A nanobody against a Kre9/Knh1-like domain from Postia placenta

A tyrosine on a short helix, the second of an adjacent pair, stood at the center of the site considered here. Its ring offered a broad face for packing and its hydroxyl a partner for hydrogen bonds. It belonged to the target, the yeast cell wall synthesis Kre9/Knh1-like N-terminal domain-containing protein of Postia placenta, and the binder was a nanobody. Every structure and outcome described here came from computational prediction, and none from an experiment.

Target sequence: MLATATLVTPLVSASGMTVNLTTPTVWMRGTNVNETWSSGVGPYNSGLFSLLLVNTNDTEVTQYTLATNVPAYYDIIHFTVPTDVPVSSNYTLQAVNLTNYEDIYDQSGTFSID

Starting nanobody: QVQLQESGGGLVQAGDSLRLSCTTSGSISSIVLVGWFRQAPGEEREFGASITRGGYTYYADSVKGRFTISRDNAKNTVYLQMNSLKAEDTAVYYCAAEDVWRGTEPKPYKYWGQGTQVTVSS

Co-folded model of the target and the binder:
């Protein structure tokens, strides 16, 4: 009778996960930050996503994985800004499908990492 | 680490209402999930209701429509409003919480309160 709190069915429709990422203002490499979003889901109907950091310039797009297996219902993650990424003002965040990073659930606005 | 304190339990009659409170020792803004569970004598602990940091609520079928969970971030408190109480709602009610993900596998309901007794007489 007691429902185990099944956090989980990570099953989300193929294009149905909502992650409305907050756009950072400025991050400093090596510092601790929180990234927030609004998902509109709870633990019983939440999916998982990977959070990517994407740097785009005129000639190339470089992506870095910040976290994987992130529960959407958390609406927050805490981590340290990577030290091995270049200084740039052309970063965005992307929330993507765990097994297909081309399946982008949301992208933030552009921000800087110093 | 996170400490949870339930309050508001007591003895009431069937049909009455009661509001339970769960107060956290620190800022609730880092708590991603709070749930209320209950345990009647001789039974296993049963899920009742939960609320996420984003305000999404979930209810067990046995309480849906009668119980309402809510949170007040300024007071670091989660409430369980229990209406139309029945004798079968008699139980110890526990608040439980899950903290923010910090790069480790999340585990639901890491922290638990000591419980508050609710007794519904007919």
């Amino acid at each position: 009778m007691l429902a185990t709190a099944t956090l989980v069915t990570p099953l989300v429709s193929a294009s149905g996960m909502t992650v409305n990422l907050t756009t950072p203002t400025v991050w400093m490499r090596g510092t601790n930050v929180n990234e927030t979003w609004s998902s509109g889901v709870g633990p019983y109907n939440s999916g998982l996503f990977s959070l990517l950091l994407v740097n785009t310039n005129d000639t190339e797009v470089t992506q870095y994985t910040l976290a994987t297996n992130v529960p959407a219902y958390y609406d927050i993650i805490h981590f340290t800004v990577p030290t091995d990424v270049p200084v740039s003002s052309n970063y965005t965040l992307q929330a993507v499908n765990l097994t297909n990073y081309e399946d982008i659930y949301d992208q933030s606005g552009t921000f800087s990492i110093d | 680490q996170v400490q949870l304190q339930e309050s508001g339990g007591g003895l009431v009659q069937a049909g009455d209402s009661l509001r339970l409170s769960c107060t956290t020792s620190g800022s609730i803004s880092s708590i991603v999930l709070v749930g209320w569970f209950r345990q009647a004598p001789g039974e296993e602990r049963e899920f009742g209701a939960s609320i996420t940091r984003g305000g999404y609520t979930y209810y067990a079928d046995s309480v849906k429509g009668r119980f309402t969970i809510s949170r007040d971030n300024a007071k670091n408190t989660v409430y369980l409003q229990m209406n139309s109480l029945k004798a079968e709602d008699t139980a110890v009610y526990y608040c439980a919480a899950e903290d923010v993900w910090r790069g480790t596998e999340p585990k639901p309901y890491k922290y638990w309160g000591q419980g508050t007794q609710v007794t519904v007489s007919s």

Numbering ran sequentially along each chain, without an antibody scheme. The central tyrosine was the target's Y74, next to Y73. To one side lay a loop running from G40 to N45, and to the other a strand carrying I76, I77 and H78. In the starting model, the nanobody's V32, E98, W101 and P106 surrounded Y74, with E98 hydrogen bonding to both tyrosines. Its CDR2 residues Y56 and Y58 lay along the target loop. Each mutant was made from the working design, the best so far, and compared with it.

The first mutant was R102Q, in CDR3, where the arginine only grazed the target's H78. Predicted affinity was essentially unchanged, and the arginine stayed. The glutamine brushed the same histidine just as lightly, suggesting that the positive charge had contributed little in this setting.

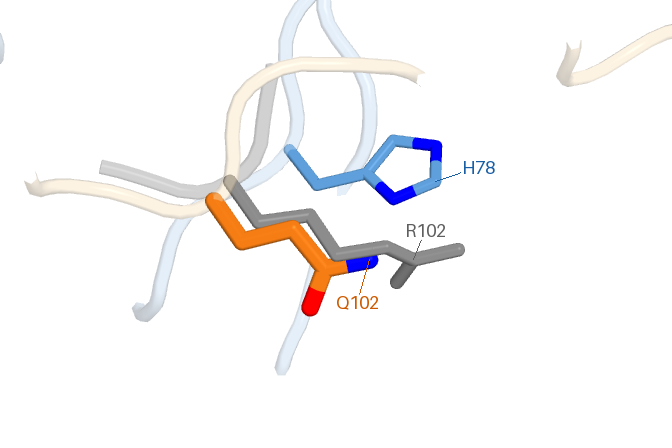
R102Q beside the target's H78, with the old side chain in gray, the new one in orange and target residues in blue. These views use one predicted model apiece and draw its polar contacts as dashes; a bond that most other predictions lack is treated as absent in the text.

Y56H altered a CDR2 tyrosine that rested on the target's V41 and G42. This mutant underperformed in silico and was set aside. It could not be placed on the target with confidence. A glycine leaves the backbone exposed for a flat ring to lie against, and the smaller, more polar histidine may have covered that surface less well.

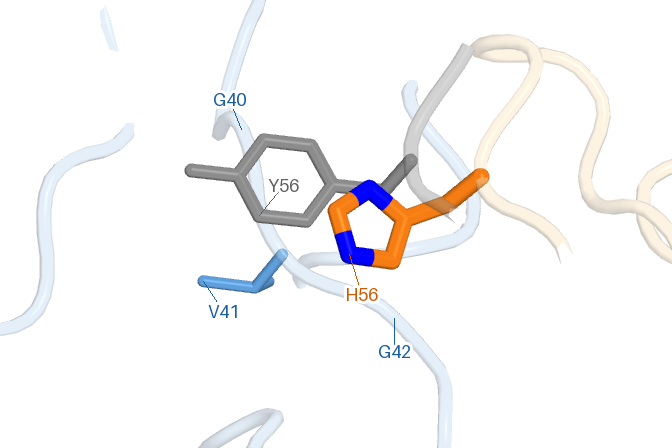
Y56H with the target's G40, V41 and G42.

In CDR3, P108N replaced a proline that had no consistent contact with the target. The substitution was expected to reduce affinity, so it was not kept. No reliable pose emerged, leaving the cause uncertain. Asparagine may have loosened the loop without offering anything in return.

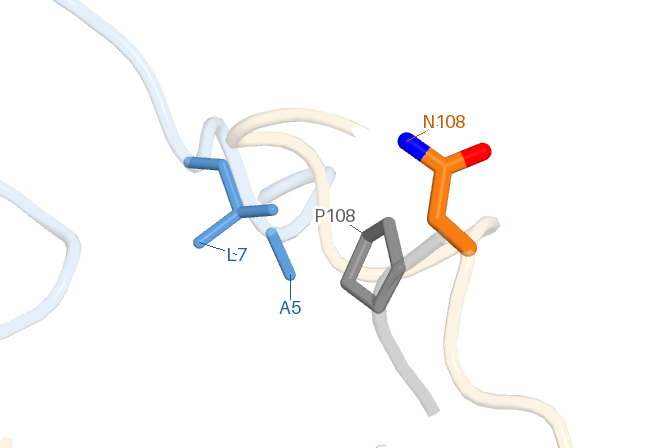
P108N laid onto the earlier design's pose, with the target's A5 and L7.

The same proline, still without a steady partner, was changed again in P108K. The mutant outperformed the starting nanobody in silico and became the working design. The lysine packed against the target's P43 and Y44. Elsewhere the binder's V100 gained contact with Y74, while its W101 left V70, Y74 and I77. Since asparagine had not helped, removing proline was evidently not enough. The likelier advantage was reach, as lysine's long methylene chain can lie against rings while its charge stays in water.

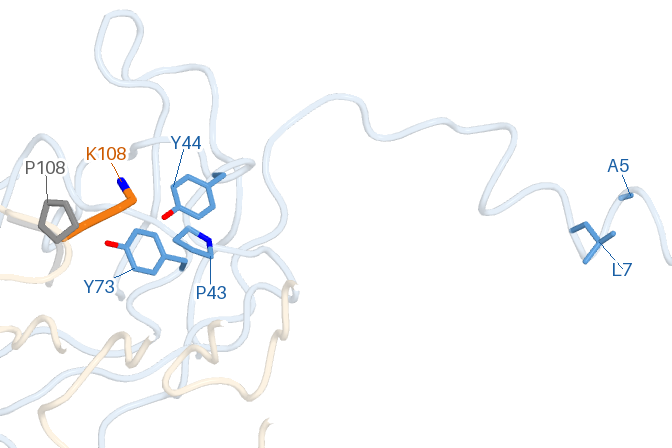
P108K with the target's A5, L7, P43, Y44 and Y73.

S30D concerned a CDR1 serine at the very edge of contact with the target's H78. It was expected to enhance affinity and was carried forward. The aspartate formed a hydrogen bond to H78, as did the binder's R102, and W101 returned to the target's Y74 and I77. A carboxylate reaches farther than a serine hydroxyl and readily accepts a hydrogen bond from histidine, which probably secured this edge of the interface.

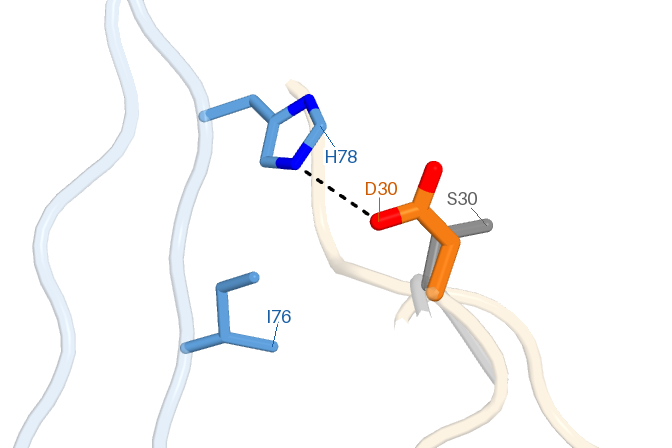
S30D with the target's I76 and H78.

The double mutant T104L+K110H changed two CDR3 residues, neither of which touched the target consistently. In silico it outperformed the working design, and both substitutions were retained. The new side chains also lacked steady contacts. The binder's W101 shifted from the target's Y74 toward H78, and R102 let go of that histidine. These movements did not clearly explain the gain, and this comparison could not assign it to either substitution.

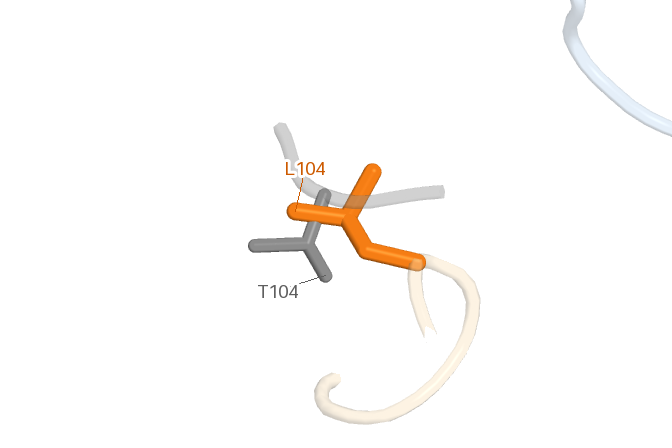
T104L, with no target residue close enough to be drawn.

K108F exchanged the lysine lying on the target's P43 and Y44 for an aromatic residue. A large reduction in affinity was expected, and the lysine remained. The mutant had no dependable pose. Although phenylalanine often packs well on proline and tyrosine, its rigid ring may not have fitted where a slender, flexible chain had, and the lost charge may also have mattered.

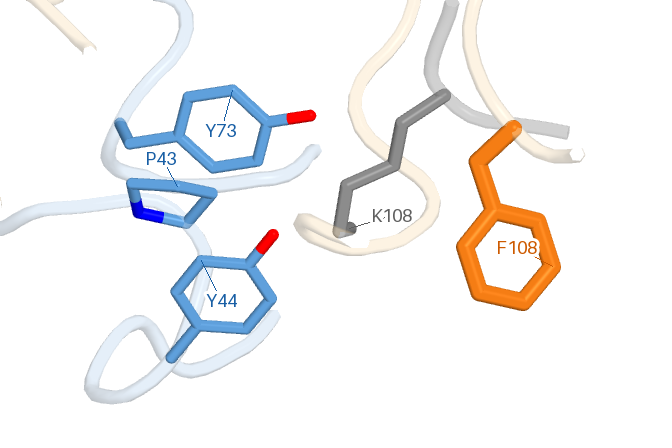
K108F laid onto the earlier design's pose, with the target's P43, Y44 and Y73.

In CDR2, T52M lengthened a threonine that lightly touched the target's V41, G42, P43 and Y73. It underperformed badly in silico and was dropped. The binding arrangement became uncertain. A residue lying just within reach of so many neighbors probably occupied a confined space, with little room for methionine.

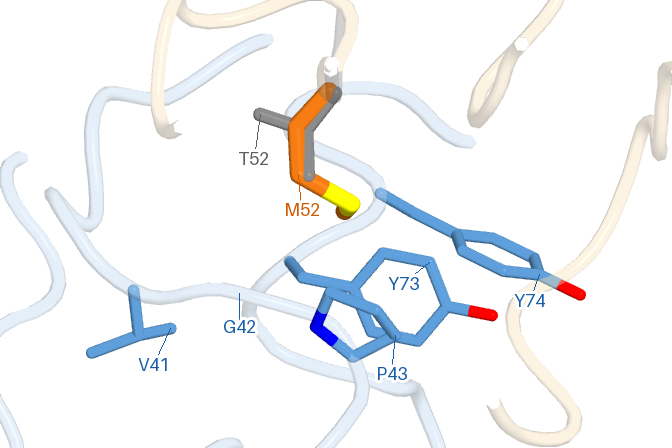
T52M laid onto the earlier design's pose, with the target's V41, G42, P43, Y73 and Y74.

V100L enlarged the CDR3 valine seated on the target's Y74 and I76. The mutant was expected to reduce affinity sharply, and valine was retained. Yet leucine kept both partners and reached H78, while the binder's K108 added contact with Y73. The contacts therefore did not account for the loss. Possibly the compact, beta-branched valine suited the local backbone better.

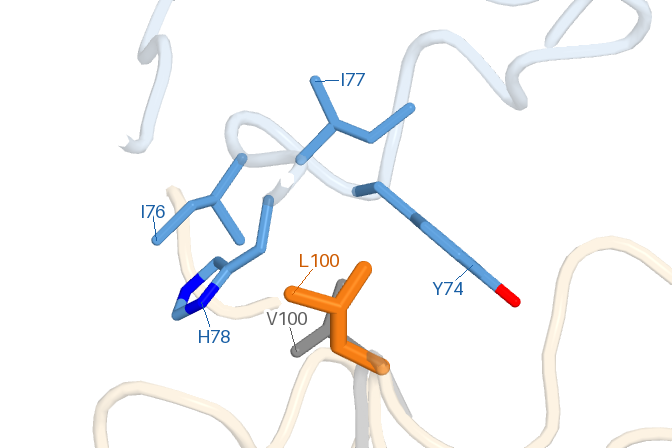
V100L with the target's Y74, I76, I77 and H78.

Next door, W101L replaced a tryptophan that by then packed on the target's H78. This mutant outperformed its parent in silico and took over as the working design. Leucine packed on the same histidine, so no new partner explained the improvement. The tryptophan had shifted repeatedly between designs, and a smaller hydrophobic group may simply have been easier to accommodate.

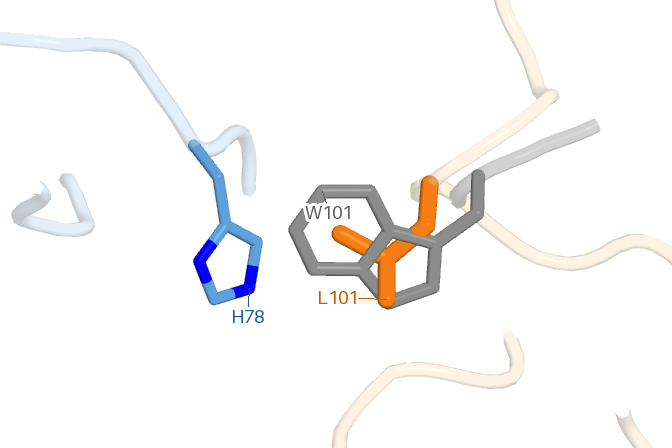
W101L beside the target's H78.

S29M changed a CDR1 serine that skimmed the target's I76. The mutant performed on a par with the working design in silico and was not adopted. Methionine came no closer to a firm contact with I76, and the binder's D30 lost its packing on H78. The position seemed too peripheral for added hydrophobic bulk to help.

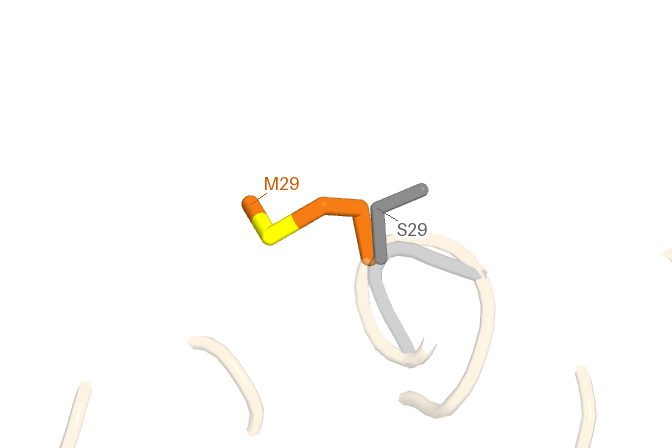
S29M, with no target residue close enough to be drawn.

R53Y involved a CDR2 arginine that hydrogen bonded to the backbone of the target's D75 and packed on I76. Affinity was expected to fall steeply, so the arginine was kept. Tyrosine packed on D75 and I76 but lacked the hydrogen bond. The binder's V100 moved from I76 to H78, and D30 and L101 lost their packing on that histidine. Arginine's flexible stem and hydrogen-donating tip apparently anchored the strand's beginning in a way the ring could not.

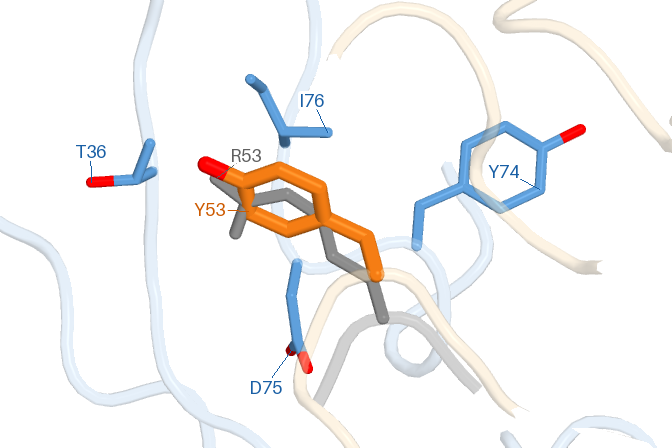
R53Y with the target's T36, Y74, D75 and I76.

Y56L returned to the CDR2 tyrosine covering the target's V41 and G42. It underperformed in silico, and the working design stood. Leucine lay on G40 and V41 instead, while the binder's Y58 packed on G42 and hydrogen bonded to its backbone, and T52 packed on P43. These additions evidently did not compensate. Together with the histidine mutant, the result suggested that neither a small ring nor hydrophobicity alone could replace tyrosine's broad, hydroxyl-bearing ring.

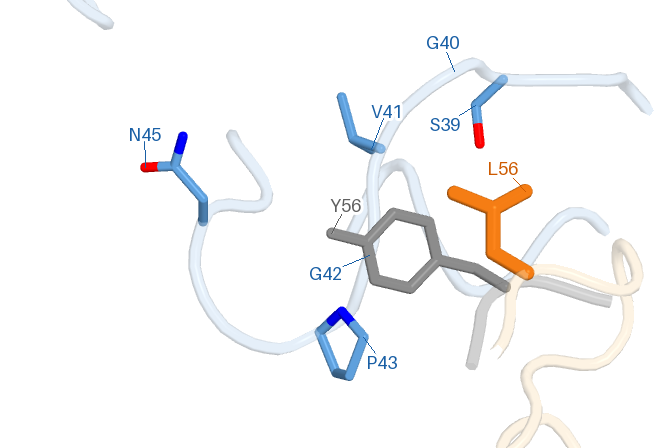
Y56L with the target's S39, G40, V41, G42, P43 and N45.

In CDR1, L33N put a polar side chain in place of a leucine packed on the target's P43. The substitution was expected to enhance affinity and joined the working design. Asparagine itself only brushed P43 and Y73, but its neighbors rearranged. The binder's T52 packed on P43 as K108 left it, E98 gave up Y74 and packed on Y73, and the backbone of E105 hydrogen bonded to Y74. The benefit was probably indirect, with a less bulky residue letting CDR3 settle differently around the tyrosine pair.

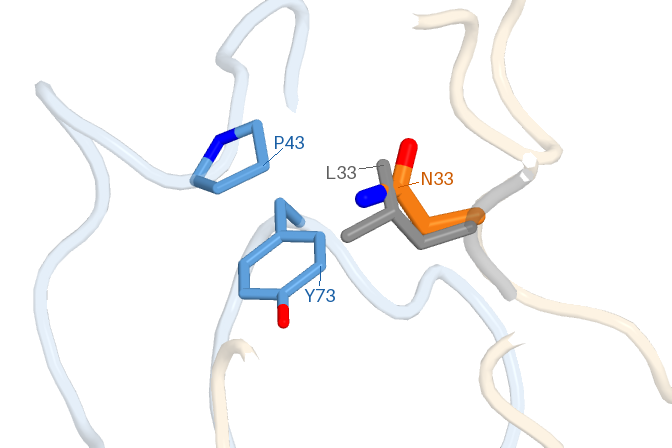
L33N with the target's P43 and Y73.

L104T restored the original threonine at a position where the leucine had by now come to rest on the target's V70, P71, Y74 and I77. The reversion was expected to reduce affinity, and leucine stayed. Threonine found no steady partner. The binder's E105 lost its backbone bond to Y74, P106 left P71 and K107 left P43, although E98 regained its bond to Y74 and K108 returned to P43. Leucine thus appeared to hold CDR3 against a hydrophobic patch. This showed its value in the current background, while the role of K110H remained untested on its own.

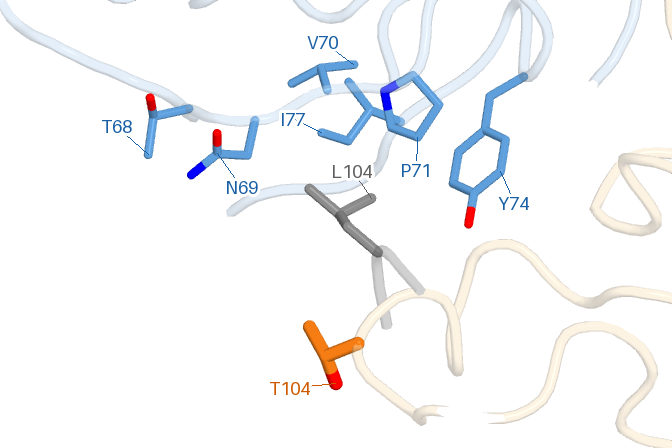
L104T with the target's T68, N69, V70, P71, Y74 and I77.

V100G removed the CDR3 side chain that packed on the target's Y74 and I76. The mutant underperformed by a wide margin in silico and was discarded. Glycine scarcely touched Y74, the binder's L104 slipped off V70 and I77, and E105 lost its backbone bond to Y74. With both leucine and glycine faring so poorly, valine seemed to supply a particular size and shape that supported the rest of the loop.

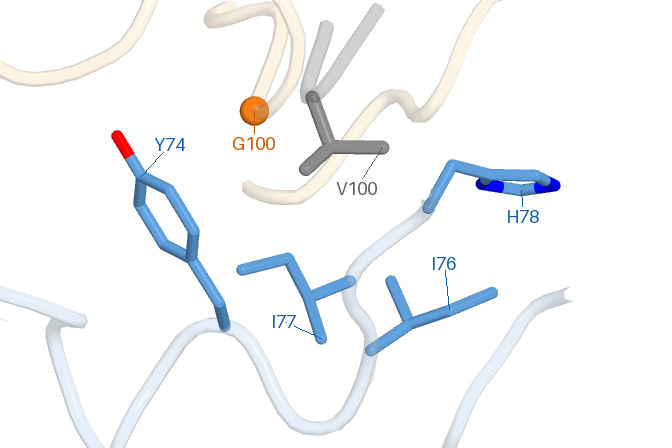
V100G with the target's Y74, I76, I77 and H78.

The best design overall carried S30D+L33N+W101L+T104L+P108K+K110H. It far outperformed the starting nanobody in silico, and its interface was predicted with confidence.

Final nanobody: QVQLQESGGGLVQAGDSLRLSCTTSGSISDIVNVGWFRQAPGEEREFGASITRGGYTYYADSVKGRFTISRDNAKNTVYLQMNSLKAEDTAVYYCAAEDVLRGLEPKKYHYWGQGTQVTVSS

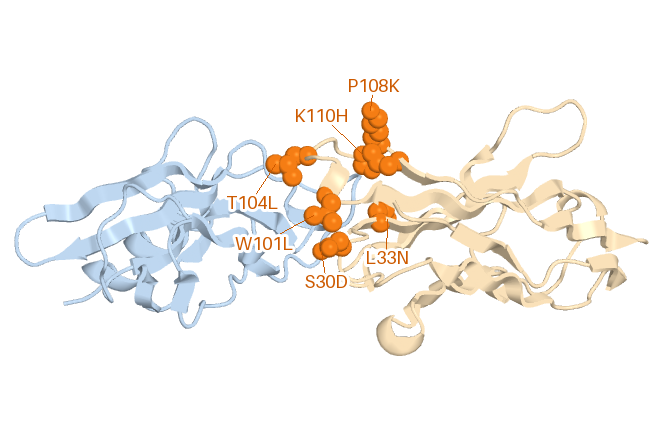
The whole final complex, with the target in pale blue, the binder in pale orange and the side chains that differ from the start as orange spheres.

For this target, the predictions favored a binder that enclosed the tyrosine pair with well-fitted aliphatic groups and a few hydrogen bonds. The binder's V32 and V100 packed on Y74, with V100 also on I76, and L104 covered V70, P71, Y74 and I77. Its E98 bonded to Y73, and the backbones of E105 and K107 to Y74 and Y73, respectively. On the strand side, the models preferred aspartate at binder position 30 to bond with H78, leucine at 101 to pack on it, and arginine at 53 to reach the D75 backbone. Along the target loop they favored tyrosine at 56, which covered G40 to G42 and bonded to N45, with a small threonine at 52 and asparagine at 33. Lysine was the best residue tried at 108, although K107 was the one lying on P43 and Y44 in the final model.

The predictions weighed most heavily against methionine at 52, tyrosine at 53, phenylalanine at 108, and either leucine or glycine at 100. They also disfavored histidine or leucine at 56, threonine at 104 and asparagine at 108, while the changes tried at 29 and 102 made little difference. Overall they favored side chains matched to the available space over those that merely added bulk or contacts.